The target is a nuclear transport factor 2 family protein from Halomonas. Its site for this nanobody spans a helix, several strands and a loop, mixing hydrophobic and polar side chains.

Target sequence: MVRDQRALIDQYVNAYNAFDIEGMLAPLHDDVEFSSVRRGERNAHVRGQTQFRHLAEHAKRLFSSRQLRVLRYDLDQTPASVDVRFCGVLEFDMPDGPRQGETVEFEGRSEFTFQEGLIRRIIDIS

Starting nanobody: QVQLVETGGGLVQPGGSLRLSCTASGFDLGATLFTWYRQAPGKQRELVAVILTLYGLTNYTDSVRGRFTISRDNTKNMVYLQMNSLKPEDTAVYYCNVDRNGSWGQGTQVTVSS

A model of the two together, with the target as the first chain:
Amino acid sequence: MVRDQRALIDQYVNAYNAFDIEGMLAPLHDDVEFSSVRRGERNAHVRGQTQFRHLAEHAKRLFSSRQLRVLRYDLDQTPASVDVRFCGVLEFDMPDGPRQGETVEFEGRSEFTFQEGLIRRIIDIS
Amino acid sequence: QVQLVETGGGLVQPGGSLRLSCTASGFDLGATLFTWYRQAPGKQRELVAVILTLYGLTNYTDSVRGRFTISRDNTKNMVYLQMNSLKPEDTAVYYCNVDRNGSWGQGTQVTVSS
Repeated sequence: MVRDQRALIDQYVNAYNAFDIEGMLAPLHDDVEFSSVRRGERNAHVRGQTQFRHLAEHAKRLFSSRQLRVLRYDLDQTPASVDVRFCGVLEFDMPDGPRQGETVEFEGRSEFTFQEGLIRRIIDIS
Repeated sequence: QVQLVETGGGLVQPGGSLRLSCTASGFDLGATLFTWYRQAPGKQRELVAVILTLYGLTNYTDSVRGRFTISRDNTKNMVYLQMNSLKPEDTAVYYCNVDRNGSWGQGTQVTVSS
């Protein structure tokens, strides 16, 4: 159970880091739900593999290089969660911010829920 | 291929307001990066505002900060630029872009004249 949960999370994270969209989809439930929450507000929400694929395809074009590193796993609770550090090289400019080719780095937390041996919900919190 | 149509430009007096709209047709549900640019006669196109909808992040060039607001309607894949306290130097053709699409729309002219 916990070992299976870690394996699913690692599979997802490894595929993310490899820019491997199909690898990211493989551990996901057909009815997967993804949300991004920033400072308590939900800024993105998709449901199902088709919508997730589209979001993932657009998100991968934001960076020329990206690395999500798990700092800590909290898998003996519900929802399971991980603390992560992200590092990426931007493919776009921000006015008065980082420019294309510059590196951004931040820490965050992701919550995972599981159903039928697959990832059913992901909530990225920052 | 996303097709972009900008609307809402016009002639206004200094201090006035306009709301620009960007309609993206043929769009992909996952689009996450929306931008507004402007180009005044004889100048290079400049980045004005950005919204990264995946994370709810917005940013603006200094000359418009506090006066312009970029926003998105997720249900229609429309992007807006609310422009308040307009100045003559805001006179330009305004263009939107989605996920750094390689094609530009025709833009919408904003003219601020005293």

All structures and binding effects here are computed, not measured. Residues are numbered sequentially along each chain, rather than by an antibody scheme. Every swap is made in the binder, on the current lead, which is initially the starting nanobody.

## Step 1: L33W and Y55L

In CDR1, L33 rests against target L62 and F92, while Y55 in CDR2 only grazes target S36, R38 and N43. Which way do L33W and Y55L shift affinity?

Downward, the prediction says. No reliable pose emerges, so contacts cannot explain the loss or assign it to either swap.

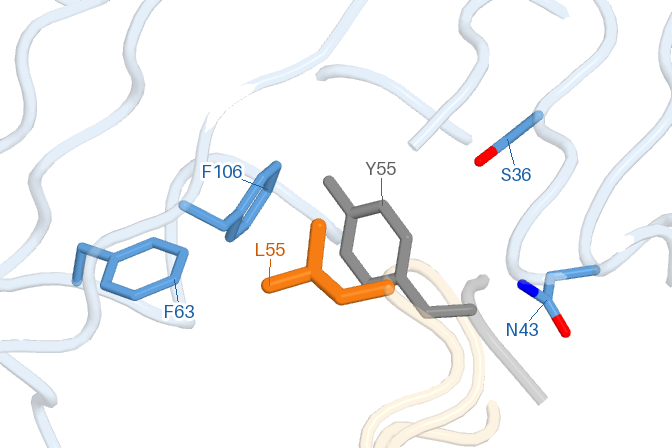
Y55L near target S36, N43, F63 and F106, with the old side chain gray, the new one orange and target residues blue. In every panel, a dashed line is a polar contact in that particular model; a bond that most other predictions lack is treated as absent in the text.

## Step 2: V50W and L57M

Within CDR2, V50 meets target M94 and P95, and L57 meets target R38. With V50W and L57M, would the complex be more or less stable?

Less stable, as modelled. The pose is uncertain; tryptophan may crowd the target loop, but neither swap is tested alone.

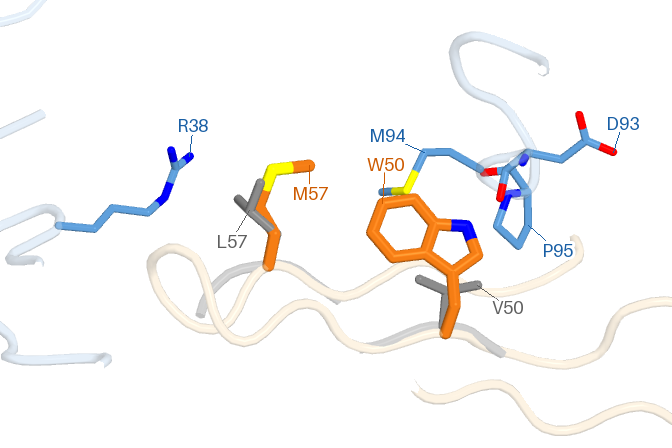
V50W and L57M, laid onto the earlier pose, near target R38, D93, M94 and P95.

## Step 3: G30K and R100Y

G30 in CDR1 brushes target H54, L55 and H58. R100 in CDR3 hydrogen-bonds to the target's E91 backbone and lies against its F92. Do G30K and R100Y damage the interface?

Yes, predicted binding suffers badly. Without a dependable pose, the cause stays open.

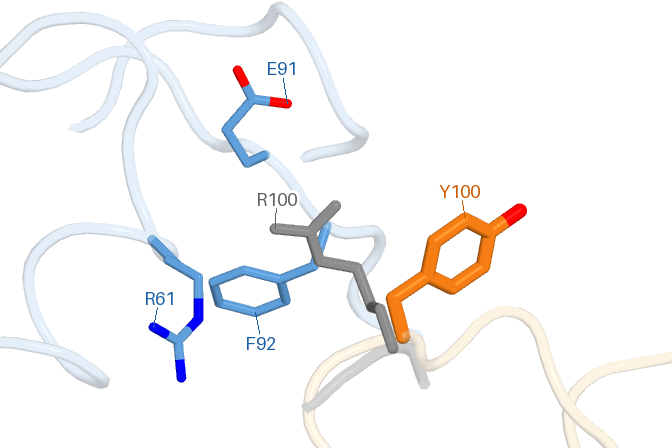
R100Y, laid onto the earlier pose, near target R61, E91 and F92.

## Step 4: G56H

G56 in CDR2 makes only glancing contact with target N43. What does G56H do to affinity?

It lowers predicted affinity. The histidine does reach target R38, but the loop may need glycine's flexibility or small size more than that contact.

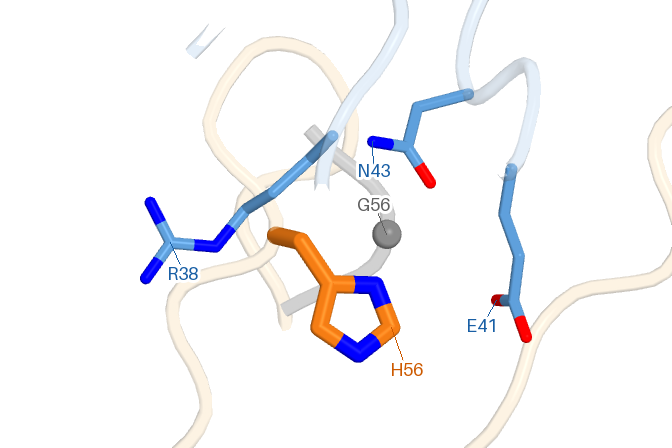
G56H near target R38, E41 and N43.

## Step 5: L54I

L54 in CDR2 sits against target F34 and L55, and its backbone hydrogen-bonds to target S36. Is L54I a gain, a loss or neutral?

A predicted gain, and it becomes the current lead. I54 settles among target F63, F86 and F106, an aromatic cluster suited to a hydrophobic side chain. Binder Y55 now reaches target V84, and binder T32 meets target H58 and A59, although binder D99 loses its packing against that histidine. The benefit probably comes from this reseating more than from isoleucine itself.

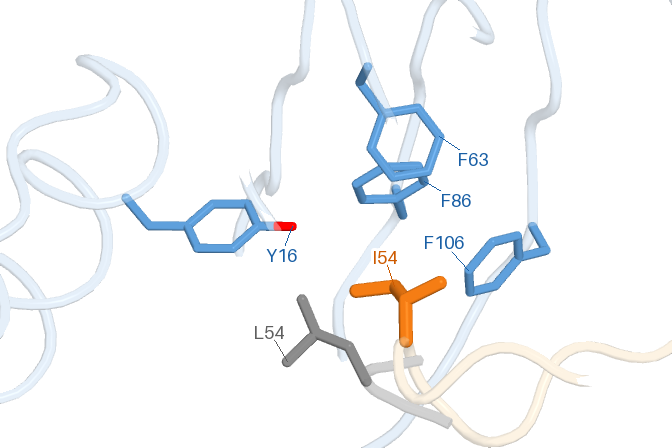
L54I, with the old binder laid onto the new pose, near target Y16, F63, F86 and F106.

## Step 6: Y55F and N59Y

Y55 now lies across the target's strands, including V84 and F106, and hydrogen-bonds to target S110 and, through the backbone, S126. N59 in CDR2 touches target M94 and P95, bonding to the proline's backbone. In which direction do Y55F and N59Y move affinity?

Sharply downward, by prediction. F55 keeps much of the packing but loses the S110 bond, while Y59 adds target P98 and loses its backbone bond. Either change could be responsible.

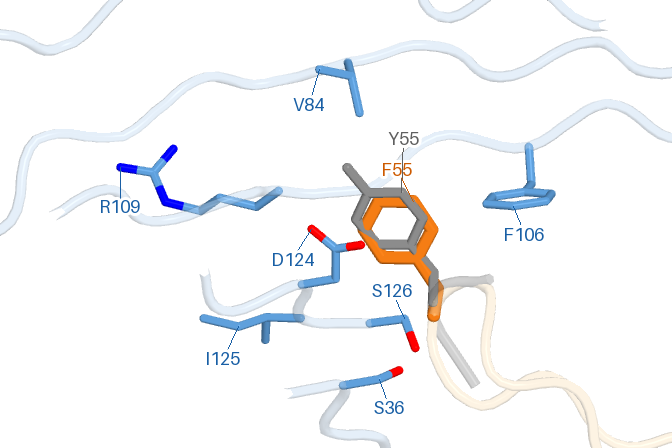
Y55F near target S36, V84, F106, D124 and S126.

## Step 7: T53Q and T58Y

In CDR2, T53 contacts target A44 and L55 and makes a backbone hydrogen bond to target S36; T58 skims target R38. Would T53Q and T58Y leave the complex more or less stable?

Much less stable, in the model. Q53 bonds to the target's N43 backbone, and Y58 finds no lasting partner. The pose shifts and binder I54 loses target F63, which may account for the cost.

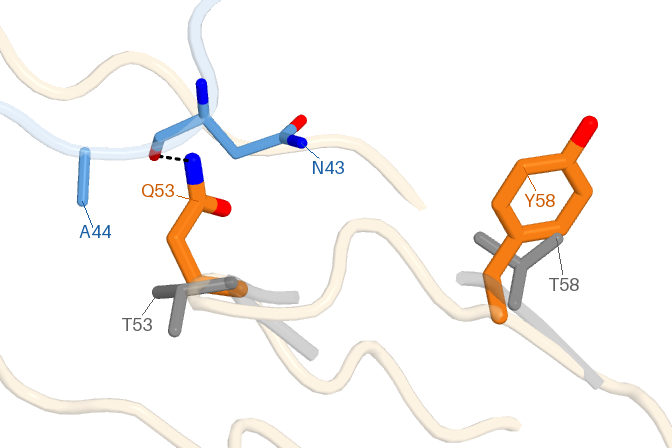
T53Q and T58Y, with the old binder laid onto the new pose, near target N43 and A44.

## Step 8: F34G and I54L

Binder F34 in CDR1 has no consistent target contact, and I54 occupies the target's aromatic cluster. Do F34G and I54L harm the interface?

No, predicted binding benefits greatly, and this becomes the current lead. L54 keeps all three aromatic partners, binder T53 gains target F34, and binder N59 bonds to the target's G97 backbone.

With leucine restored, only F34G separates this design from the start. G34 makes no steady contact either, so it presumably acts indirectly, perhaps by giving CDR2 room to settle.

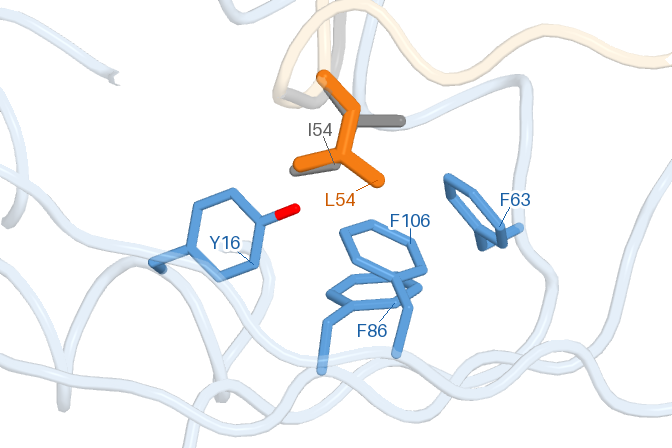
I54L near target Y16, F63, F86 and F106.

## Step 9: F27Y

F27 in CDR1 leans on target H58. How does F27Y affect affinity?

It leaves predicted affinity about unchanged, so the current lead stays. Y27 keeps the contact and adds a hydrogen bond to H58, which may only replace one to water.

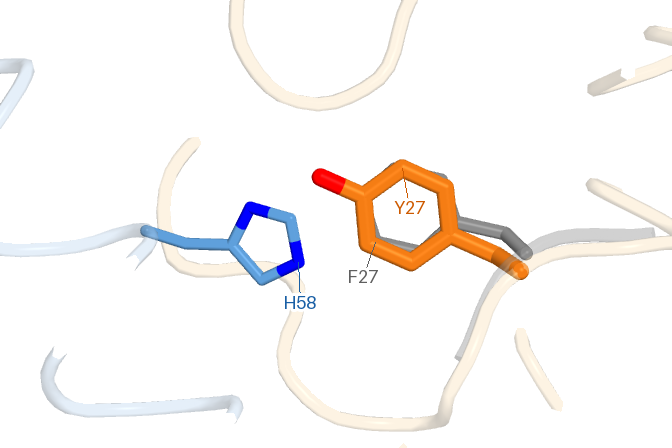
F27Y beside target H58.

## Step 10: F27L and G56L

F27 again starts against target H58, while G56 lightly touches target S36, R38, N43 and S126. Are F27L and G56L together a gain, a loss or neutral?

A large predicted loss. L27 lets go of the target. L56 presses against target S36, V37, R38 and N43, while binder N59 loses target M94 and G97. Bulk at 56 may disturb CDR2, as in step 4, but the missing ring at 27 could also matter.

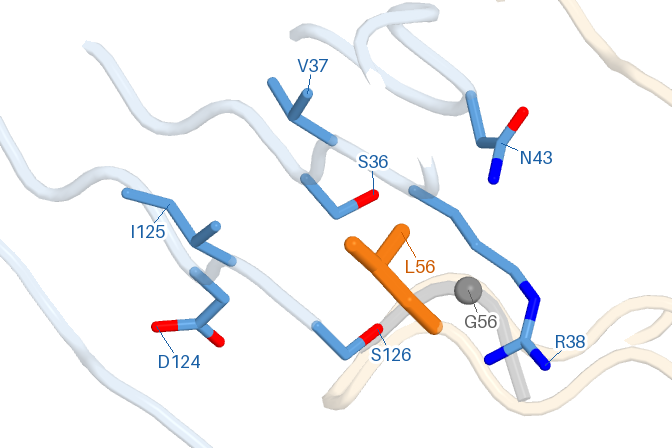
G56L near target S36, V37, R38 and N43.

## Step 11: Y55I

Y55 covers target V84, F106, G108, R109 and D124, with hydrogen bonds to target S110 and S126. Where does Y55I send affinity?

Steeply downward, according to the model. I55 scarcely reaches the strands, and binder L54 leaves target F63 and F86 for its original partners, target F34 and L55. The ring at 55 seems to hold its neighbor in place.

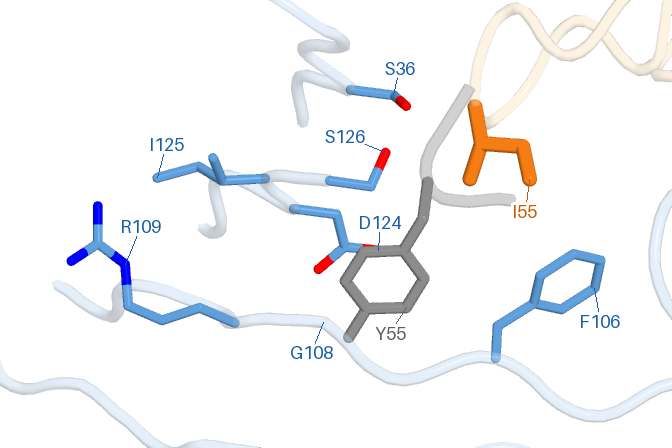
Y55I near target S36, F106, G108, D124 and S126.

## Step 12: N59K and R100Y

N59 touches target M94 and P95 and bonds to the G97 backbone. R100 bonds to the backbone of target R61 and E91 and rests on target F92. Is the complex more or less stable with N59K and R100Y?

Far less stable, as computed, with no trustworthy pose. R100Y also features in step 3, which casts suspicion on losing the arginine, but it is never tested alone.

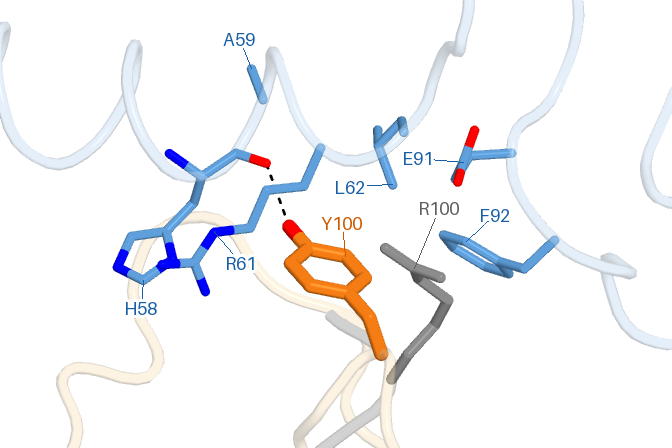
R100Y near target R61, L62, E91 and F92.

## Step 13: Y55L

Y55 spans the target's strands from V84 to D124. Does Y55L, now on its own, damage the interface?

Yes, binding is expected to suffer heavily. L55 contacts just target F63 and F106, both hydrogen bonds disappear, and binder L54 again withdraws from target F63 and F86. Hydrophobicity alone appears insufficient here.

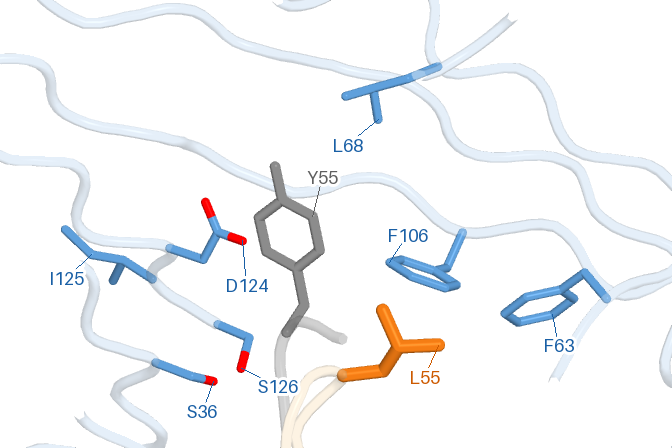
Y55L near target S36, F63, L68 and F106.

## Step 14: Y55F and N59R

Y55 hydrogen-bonds to target S110 amid its strand contacts, and N59 to the target's G97 backbone. What do Y55F and N59R do to affinity?

They leave it roughly unchanged in the prediction, and the current lead remains. Both of those bonds go, but F55 preserves the packing and the backbone bond to target S126, and R59 still meets target M94 and P95. The ring evidently matters more than its hydroxyl. This hints that N59Y caused the trouble in step 6, though the background differs.

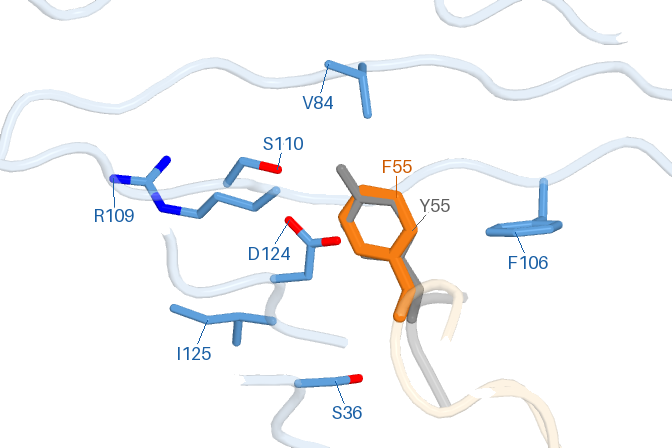
Y55F near target V84, F106, R109, S110 and D124.

## Step 15: G30Y and T32P

In CDR1, G30 barely meets the target helix, while T32 nestles against its L55, H58 and A59. Would you call G30Y with T32P a gain, a loss or neutral?

A large modelled loss. Y30 contacts target V46 and hydrogen-bonds to target Q51, and P32 adds target L62, though binder L47 loses target D93. These contacts do not explain the drop; replacing glycine or introducing proline might strain the loop.

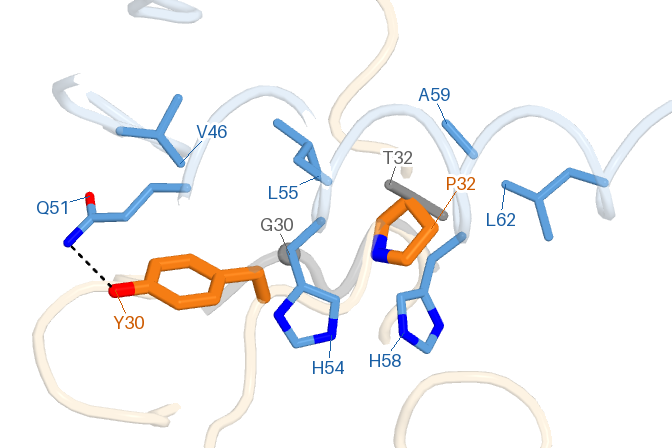
G30Y and T32P near target V46, Q51, L55, H58, A59 and L62.

## Step 16: Y55R

Among Y55's partners on the strands is the acidic target D124. Which way does Y55R push affinity?

Strongly downward, as predicted. R55 forms a salt bridge with D124 but loses target V84, G108, R109 and S110, and binder L54 slips from target F63 and F86. A charge pair apparently cannot replace the ring's broad packing.

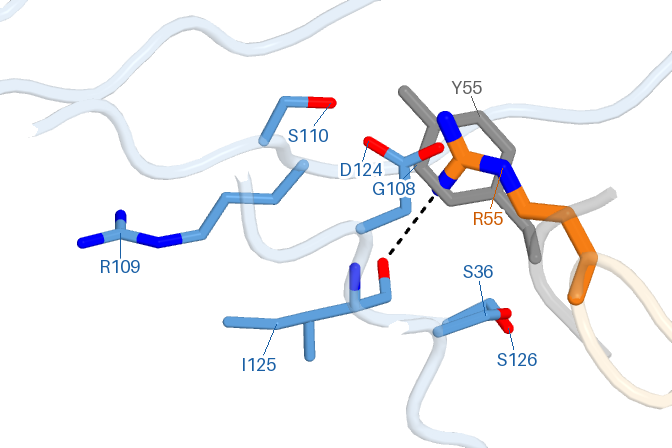
Y55R near target S36, S110, D124 and S126.

## Step 17: Y55V

Y55 lays its ring over target V84, F106 and G108. Would Y55V make the complex more or less stable?

Much less stable, by computation. V55 retains only target F106, and binder L54 retreats once more. Valine is probably too short to span this surface.

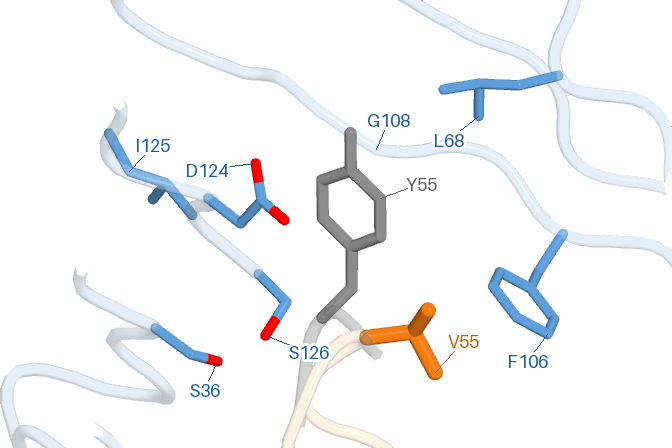
Y55V near target S36, L68, F106 and G108.

## What the target wants

The best design overall comes from step 8. It differs from the start only by F34G and is predicted to bind far better.

Final nanobody: QVQLVETGGGLVQPGGSLRLSCTASGFDLGATLGTWYRQAPGKQRELVAVILTLYGLTNYTDSVRGRFTISRDNTKNMVYLQMNSLKPEDTAVYYCNVDRNGSWGQGTQVTVSS

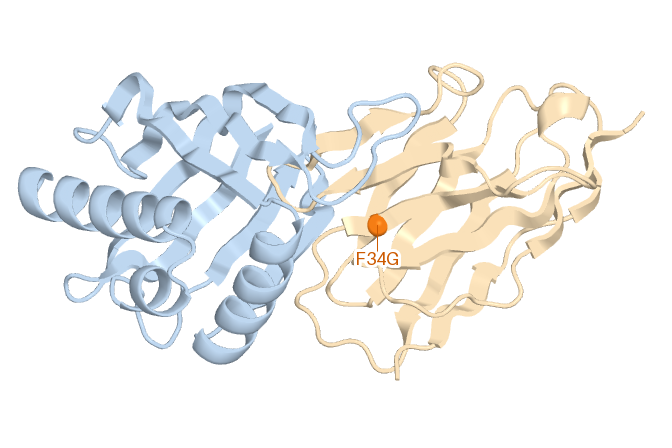
The final complex, with the target pale blue, the binder pale orange and the position changed from the start as orange spheres.

The predictions favor an interface centered on CDR2. Binder position 54 needs a hydrophobic side chain, leucine or isoleucine, among target F63, F86 and F106. Position 55 needs an aromatic ring across the strands, with its hydroxyl apparently optional. Glycine at binder 34 seems to support this arrangement indirectly.

Around that center, the favored design places binder L33 and L52 against target L62 and F92, and binder L47, V50 and N59 along the target loop at P95. Binder F27, which can also be tyrosine, joins D28 and T32 at target H58, while binder R100 supplies hydrogen bonds to the target's backbone.

The predictions argue against aliphatic side chains or arginine at binder 55, and against enlarging G56. Replacing binder G30, T53 or R100 also looks risky, though the evidence comes only from paired swaps. An added contact is worth little if it unseats CDR2.